Designing a minibinder against a DUF2284 domain-containing protein

The surface this binder covers is made of loops, helices and a short stretch of strand, with aromatic and aliphatic side chains lying among polar and charged groups. It belongs to a DUF2284 domain-containing protein from Eubacteriaceae. Every structure and outcome described here is computed, and none comes from a measurement.

Target sequence: MEAIVDVVQGKISNYNQIDKDSIILSDEVRNLCEKNYCGSYGKNWVCPPAIENLDSIRDTFENYNNFMVLHEVYELNDSYDWEGMVNSAKDFQEKLLSVKKGFGKDFDFKIFGVGACSLCKTCTYPEDKPCRRPEDKIISLEASGIDVMSLMKDNNLQYNNGPNTVTYIGGILY

The starting binder, a helical protein of 72 residues: SEAARLEREIRDHLDELEEIAIENGVDPDKAKEAKDKLLEKFRKIPEPDEDLLSDKRQAAVEFFKQQFGVLQ

Here is the predicted structure of the unmutated complex.
């Protein structure tokens, strides 16, 4: 059994290795974050402009051969359960952090998550101070230029899992 | 008042999300309905503060991402 499966198993319900070269890093997707479209631009250490530009992220992808998609489906109380959506995203990010901490120090990987950073109540980035938890932060797939809906569809994975559900997607380069 | 100011800020945020959704092909009636319903949910919150506003700004973004496929 691959070492990555040992770490992921039991922490994330759904994990699938995909062809790393099938992943498209798109300037258009990255530009949505840079236009403050998501409301998180310039507000934390895992969103633009704090993170590397897209070309640098492309270089990072070239240093790895494998990619594993991580995903969870969450039930919502109704179609307008916006608190449930945010709480589910936070839960997913906690699971990803658990996965990240499960690797040995010598395992070379890069992990990606969903949304803006939720590690701290108030981020130090707007105050121009160092991140309080630099080893725990996880940048999102979307900030890395990845259209997560297309990534799932292109790999025959289910993004829409029915009414009153939400699916969050992350990944590991290794 | 403080509550009125916070409501105005979330409404302005929801207006922007509505515009983005429409620009990306979402049915204008559906985008407006979503905005109006989320704003109504905010108005029901007693004694809102800045931390609550911050949380609900993110919640609105997450809603529009999940319901309309925008902001992905």

Each mutant is made from the best design so far, called the parent sequence, and is compared with it.

1. Binder Q67, in helix 3, only grazes target S79. What does Q67->R do? It is predicted to boost binding. The arginine forms hydrogen bonds to the backbone of target S79 and T165, probably because its longer side chain brings donors within reach of carbonyl oxygens that glutamine misses. R67 joins the parent sequence.

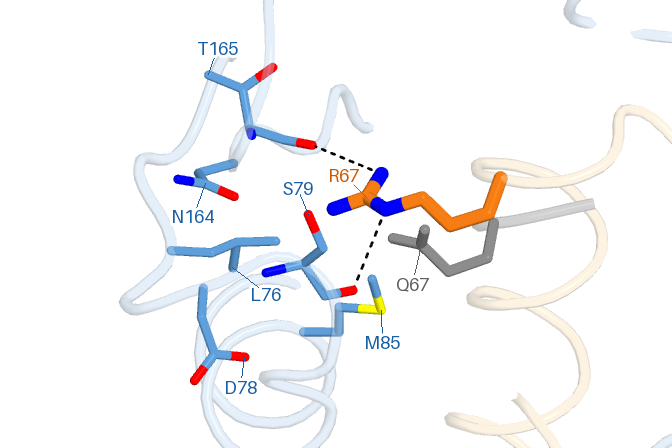
Q67->R near target D78, S79 and T165, with the old side chain gray, the new one orange and target residues blue. Each close-up shows one of several predicted models, with close polar atoms joined by dashes; the text follows the consensus of the predictions, so the two can differ.

2. What happens when E62->R reverses the charge of a helix 3 residue resting against target Y168? Computed binding stays about level, and the parent keeps E62. Arginine also rests against Y168, while binder L71 gains contact with target Y37 and binder Q58 loses its hydrogen bond to target S40. The carbon portion of the side chain may matter more here than its charge.

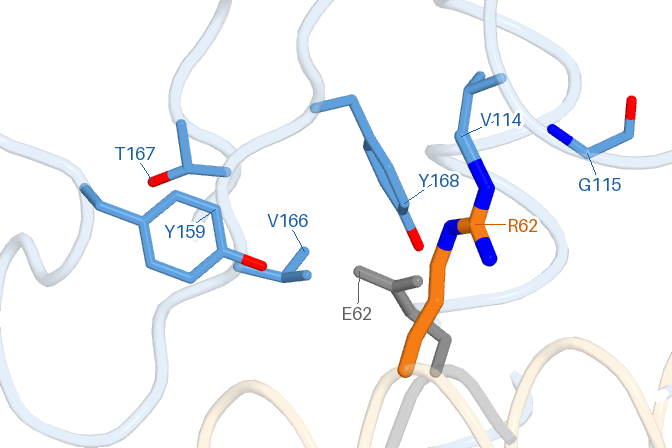
E62->R beside target V114, V166 and Y168.

3. Binder H13, in helix 1, touches target Y37 and hydrogen-bonds to its backbone. Binder Q66, in helix 3, lies against target Y159 and V166, with hydrogen bonds to Y159 and the T167 backbone. How does the more hydrophobic pair H13->F/Q66->I fare? The predicted effect is neutral, and neither substitution is kept. F13 still touches target Y37, and I66 meets target Y159, N160 and V166, but the old hydrogen bonds are gone. Nonpolar contact and shifts elsewhere may offset their loss.

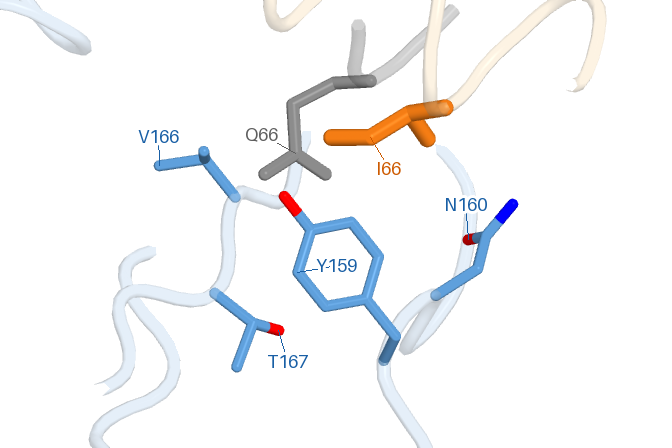
Q66->I among target Y159, N160, V166 and T167.

4. In helix 3, binder D55 touches target V86 and forms a salt bridge with K90, while binder R67 bonds to the backbone of target S79 and T165. What follows from D55->S/R67->Y? Computed binding goes down, so the parent stands. Serine keeps the V86 contact but lacks the charge for a salt bridge, and tyrosine bonds only to T165. Either loss could be responsible.

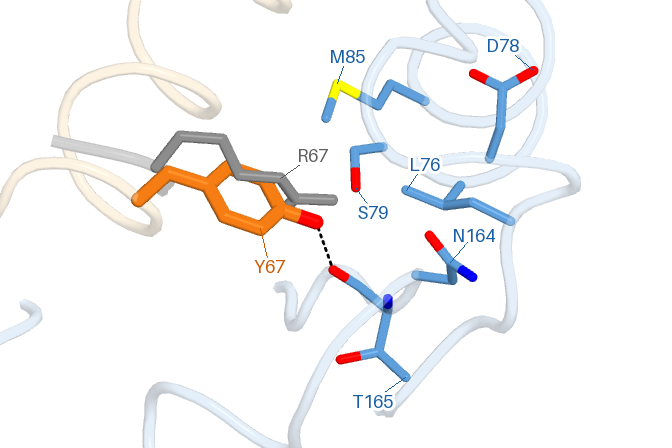
R67->Y near target S79, N164 and T165.

5. Binder L38, in helix 2, sits against target Y80 and W82, and binder E62 against target Y168. Which way does L38->W/E62->V move the prediction? The predicted effect is positive, and both substitutions enter the parent sequence. Tryptophan keeps leucine's partners and reaches target M85 too, while valine retains Y168. Binder L52 and D55 also come against target W82, though binder K41 and A60 leave it. A broad indole ring plausibly suits this hydrophobic patch, but the credit cannot be divided between the two substitutions.

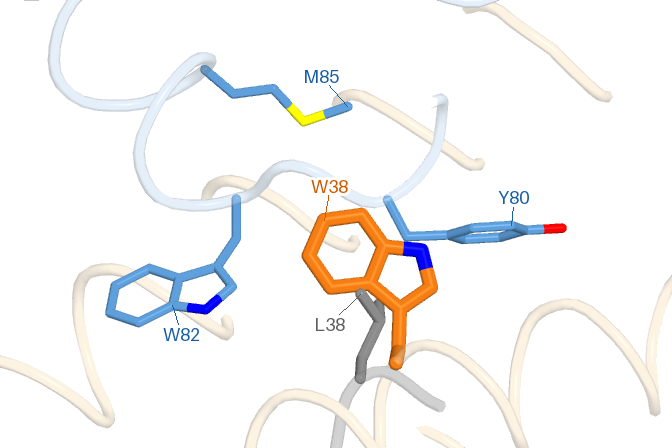
L38->W beside target Y80, W82 and M85.

6. Binder V62 now leans on target Y168. What comes of trimming it with V62->A? The substitution is predicted to diminish binding, and valine stays. Alanine makes no lasting contact with the target, and neighbouring binder V61 loses touch with target C38. A lone methyl group seems too short to span the gap.

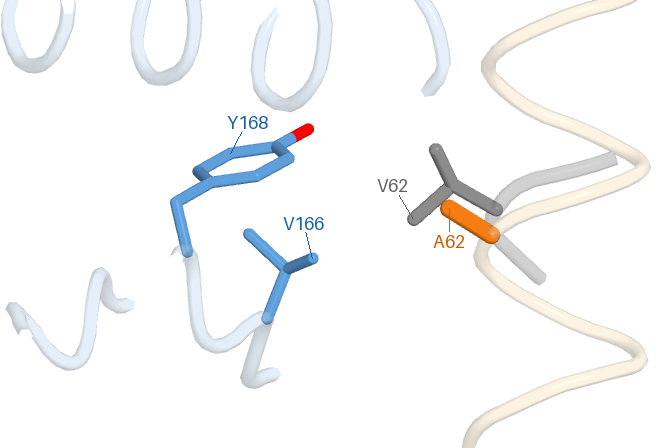
V62->A near target V166 and Y168.

7. Binder A34, in helix 2, makes only a glancing contact with target Y80. Does A34->G make a difference? Computed binding goes down, and the parent keeps alanine. Glycine is similarly marginal to Y80, so the local contacts explain little, although binder F63 loses contact with target S79. Glycine's flexibility may weaken the helix that presents binder W38.

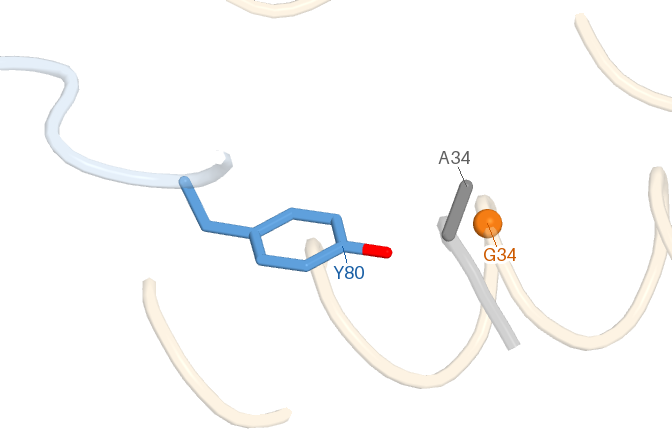
A34->G next to target Y80.

8. In helix 3, binder K65 forms a salt bridge with target E142. How does K65->R, which preserves the charge, compare? Its predicted effect is negative, so lysine remains. Arginine keeps the bridge and adds close contact with target E142 and Y159. However, binder F63 loses target M85, and binder Q66 loses a backbone hydrogen bond with target N160. Accommodating the larger charged group may unsettle these neighbours.

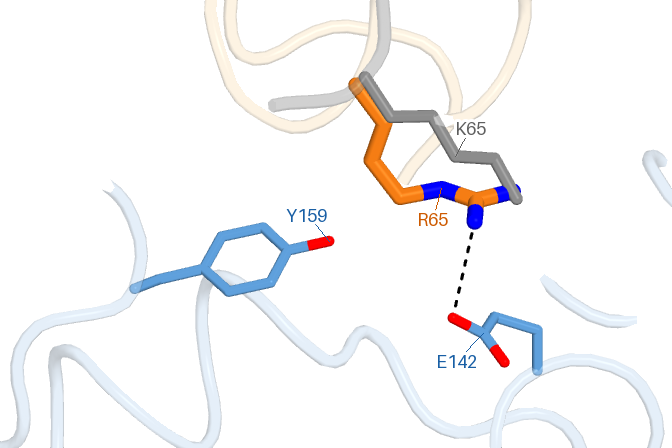
K65->R with target E142 and Y159.

9. Binder A59, in helix 3, faces target W82 and M85 and touches both. What if A59->F puts a ring there? This is predicted to diminish binding and is not carried forward. Phenylalanine contacts target M85, V86, A89 and Y168 but not W82, and binder D55 loses target W82 and V86. The ring may wedge this part of the helix away from the target, at a cost its new contacts do not repay.

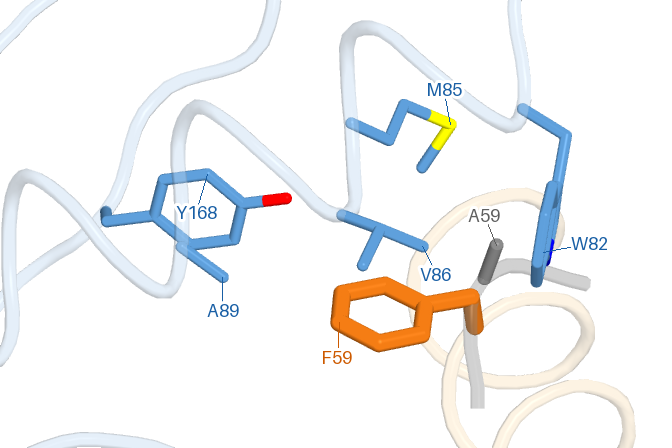
A59->F among target W82, M85, V86, A89 and Y168.

10. Binder K37, in helix 2, lies along target Y80. What is the effect of removing its charge with K37->M? Computed binding is essentially unchanged, and lysine is retained. Methionine lies along the same ring, suggesting that a long, flexible chain serves with or without a charge. Binder V61 and Q66 lose contact with target C38 and V166, respectively, at no evident net cost.

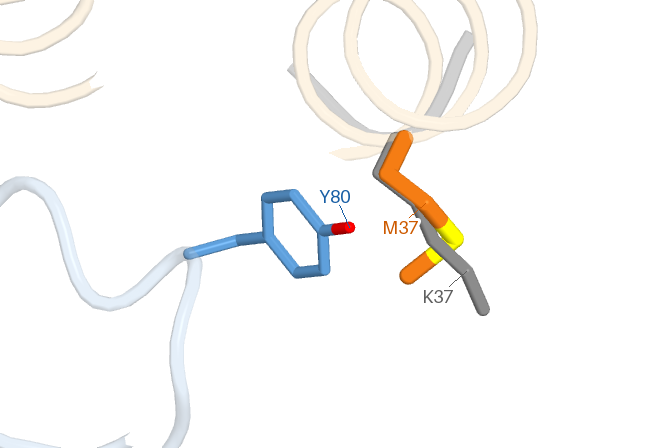
K37->M alongside target Y80.

11. Binder I45, in a loop, skims target W82, while the binder's terminal Q72 sits loosely near target L32, D147, M149 and their neighbours. What does I45->L/Q72->R bring? Predicted binding hardly moves, and the parent is unchanged. Leucine settles against W82, and arginine touches target D147 and forms a salt bridge with E28. A bridge from a mobile chain end may be worth little, and binder V61 and Q66 again give up contacts.

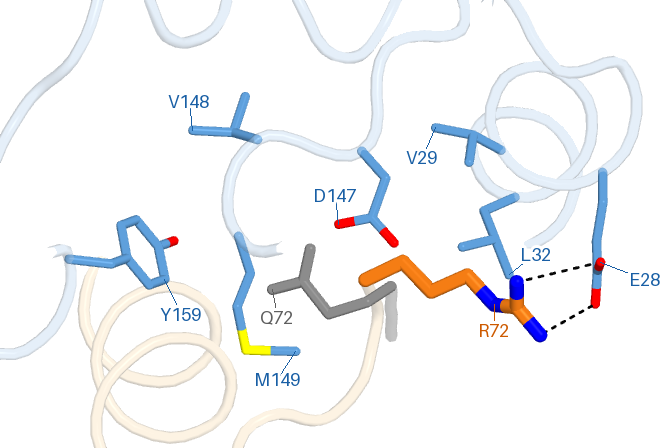
Q72->R near target E28, L32, D147 and M149.

12. Binder E16, in helix 1, rests on target Y37, and binder Q72 is still only loosely engaged. How does the target receive the aromatic pair E16->F/Q72->W? Computed binding goes down, and both are dropped. Both rings contact target Y37, with tryptophan also reaching L32, but binder R57 loses its hydrogen bond to the Y37 backbone. Crowding around that target loop is a possible cause, though neither substitution can be singled out.

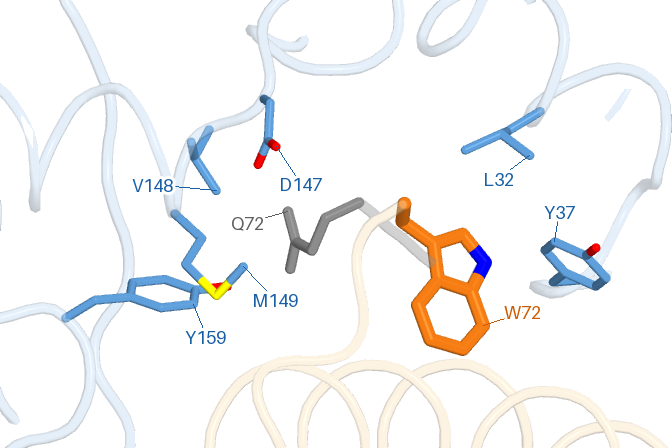
Q72->W near target L32, Y37 and M149.

13. Binder V62 touches target Y168 with a compact, branched side chain. What about enlarging it with V62->Y? The predicted effect is negative, leaving valine in place. Tyrosine keeps Y168 and adds target V114, so the contacts do not explain the decline. Since alanine also falls short, valine may offer a useful middle size, with a rigid ring harder to accommodate.

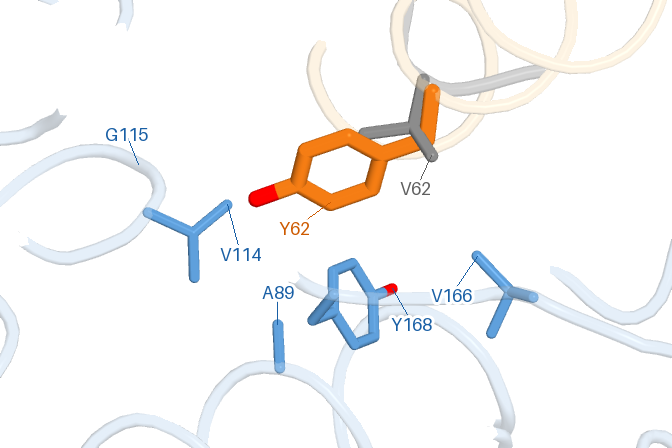
V62->Y among target A89, V114, V166 and Y168.

14. Binder W38 spans target Y80, W82 and M85, and binder L52, in helix 3, touches target W82. How do tyrosines perform in W38->Y/L52->Y? Together they are predicted to diminish binding, and the parent stands. Y38 keeps target Y80 and W82 but misses M85, while Y52 leaves W82 and merely brushes target E83. The salt bridge from binder K41 to target D78 also disappears. Poorer coverage of the hydrophobic patch is a likely reason, and either substitution could contribute.

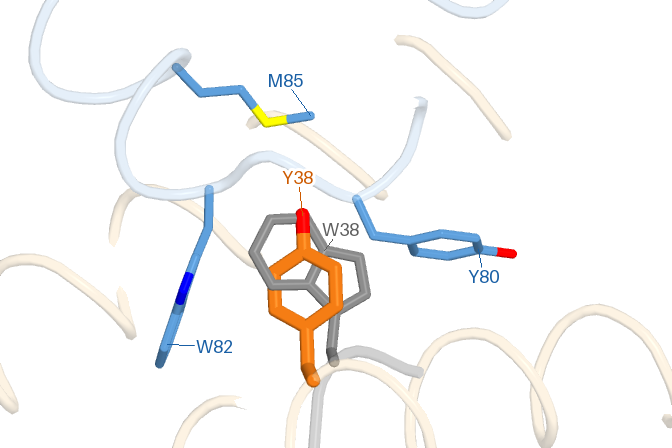
W38->Y beside target Y80, W82 and M85.

15. Binder K56, in helix 3, lies against target W82. What does K56->H change? Computed binding goes up by a large margin, and H56 enters the parent sequence. Histidine has the same partner, but nearby contacts shift: binder Q58 gains target C38, binder Q66 gains target N160, and binder V62 trades target Y168 for M85. Binder V61 and F63 lose target C38 and M85, respectively. The flat imidazole may fit the indole of W82 better than a flexible lysine does, though contacts alone do not account for so large a gain.

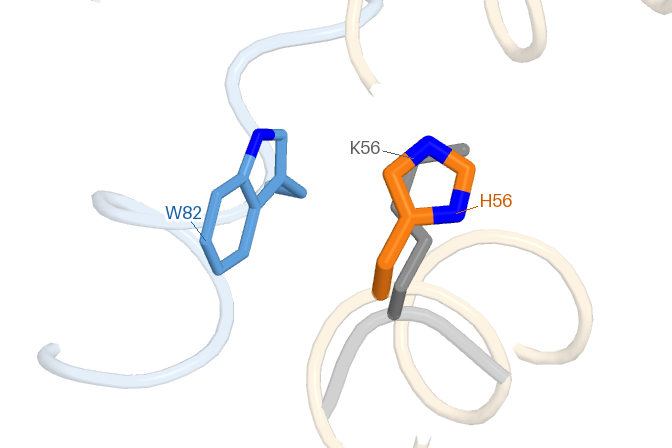
K56->H next to target W82.

16. Binder K41, in helix 2, forms a salt bridge with target D78 and touches Y80, while binder I45 now rests on target W82. Where does the conservative pair K41->R/I45->V lead? The predicted effect is negative, and neither is adopted. Arginine keeps lysine's contacts and adds a hydrogen bond to the target Y80 backbone, and valine still touches W82. The contacts offer no clear cause, although the smaller valine might cover that ring less fully.

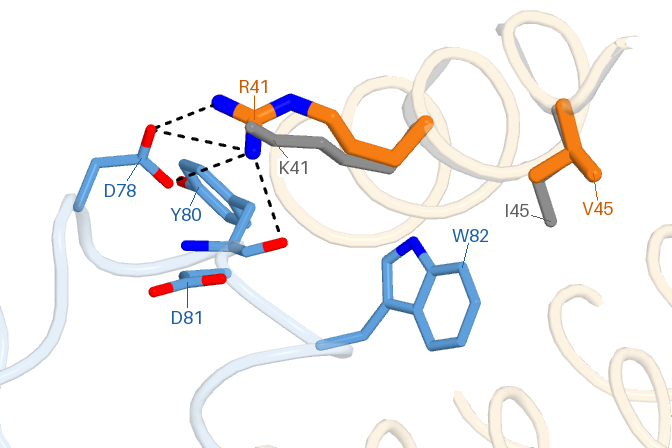
K41->R/I45->V with target D78, Y80, D81 and W82.

The best design overall is mutant 15, which carries L38->W/K56->H/E62->V/Q67->R. It is predicted to bind far better than the starting design, and its interface is modelled with confidence.

Final sequence: SEAARLEREIRDHLDELEEIAIENGVDPDKAKEAKDKWLEKFRKIPEPDEDLLSDHRQAAVVFFKQRFGVLQ

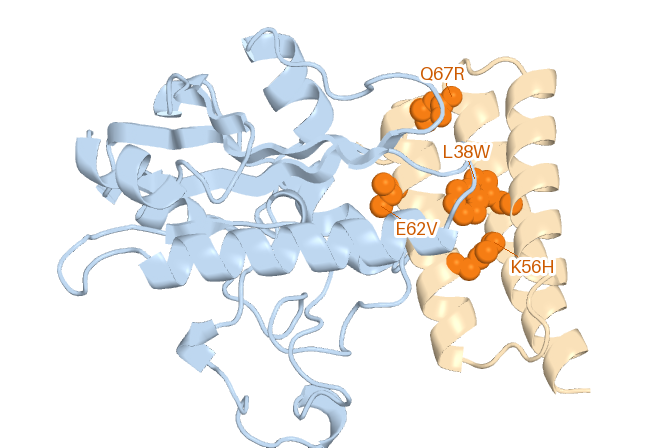
The whole final complex, with the target pale blue, the binder pale orange and side chains that differ from the start as orange spheres.

The predictions favor a binder that closely surrounds target Y80, W82 and M85. Histidine at binder position 56 gives the clearest gain, and position 59 does better with alanine than with phenylalanine. Tryptophan at 38 is favored in combination with valine at 62, which outperforms both alanine and tyrosine. Binder K37, K41, I45, L52, D55 and F63 complete the cover of this patch.

Around it, the favored design uses polar side chains that reach the target's loops and strand. Arginine at binder position 67 improves on glutamine and hydrogen-bonds to target S79. Binder Q66 bonds to the backbone of target Y159 and T167, and binder H13, R57 and Q58 engage the target loop from N36 to S40, although hydrophobic replacements at 13 and 66 are tolerated together.

The predictions argue against glycine at binder position 34, arginine at 65 and bulky rings at 59 or 62. They also disfavor the paired aromatics tried at 16 and 72 and at 38 and 52. Extra contacts often bring no gain in computed binding on this surface, so a substitution is best judged by how the whole interface accommodates it.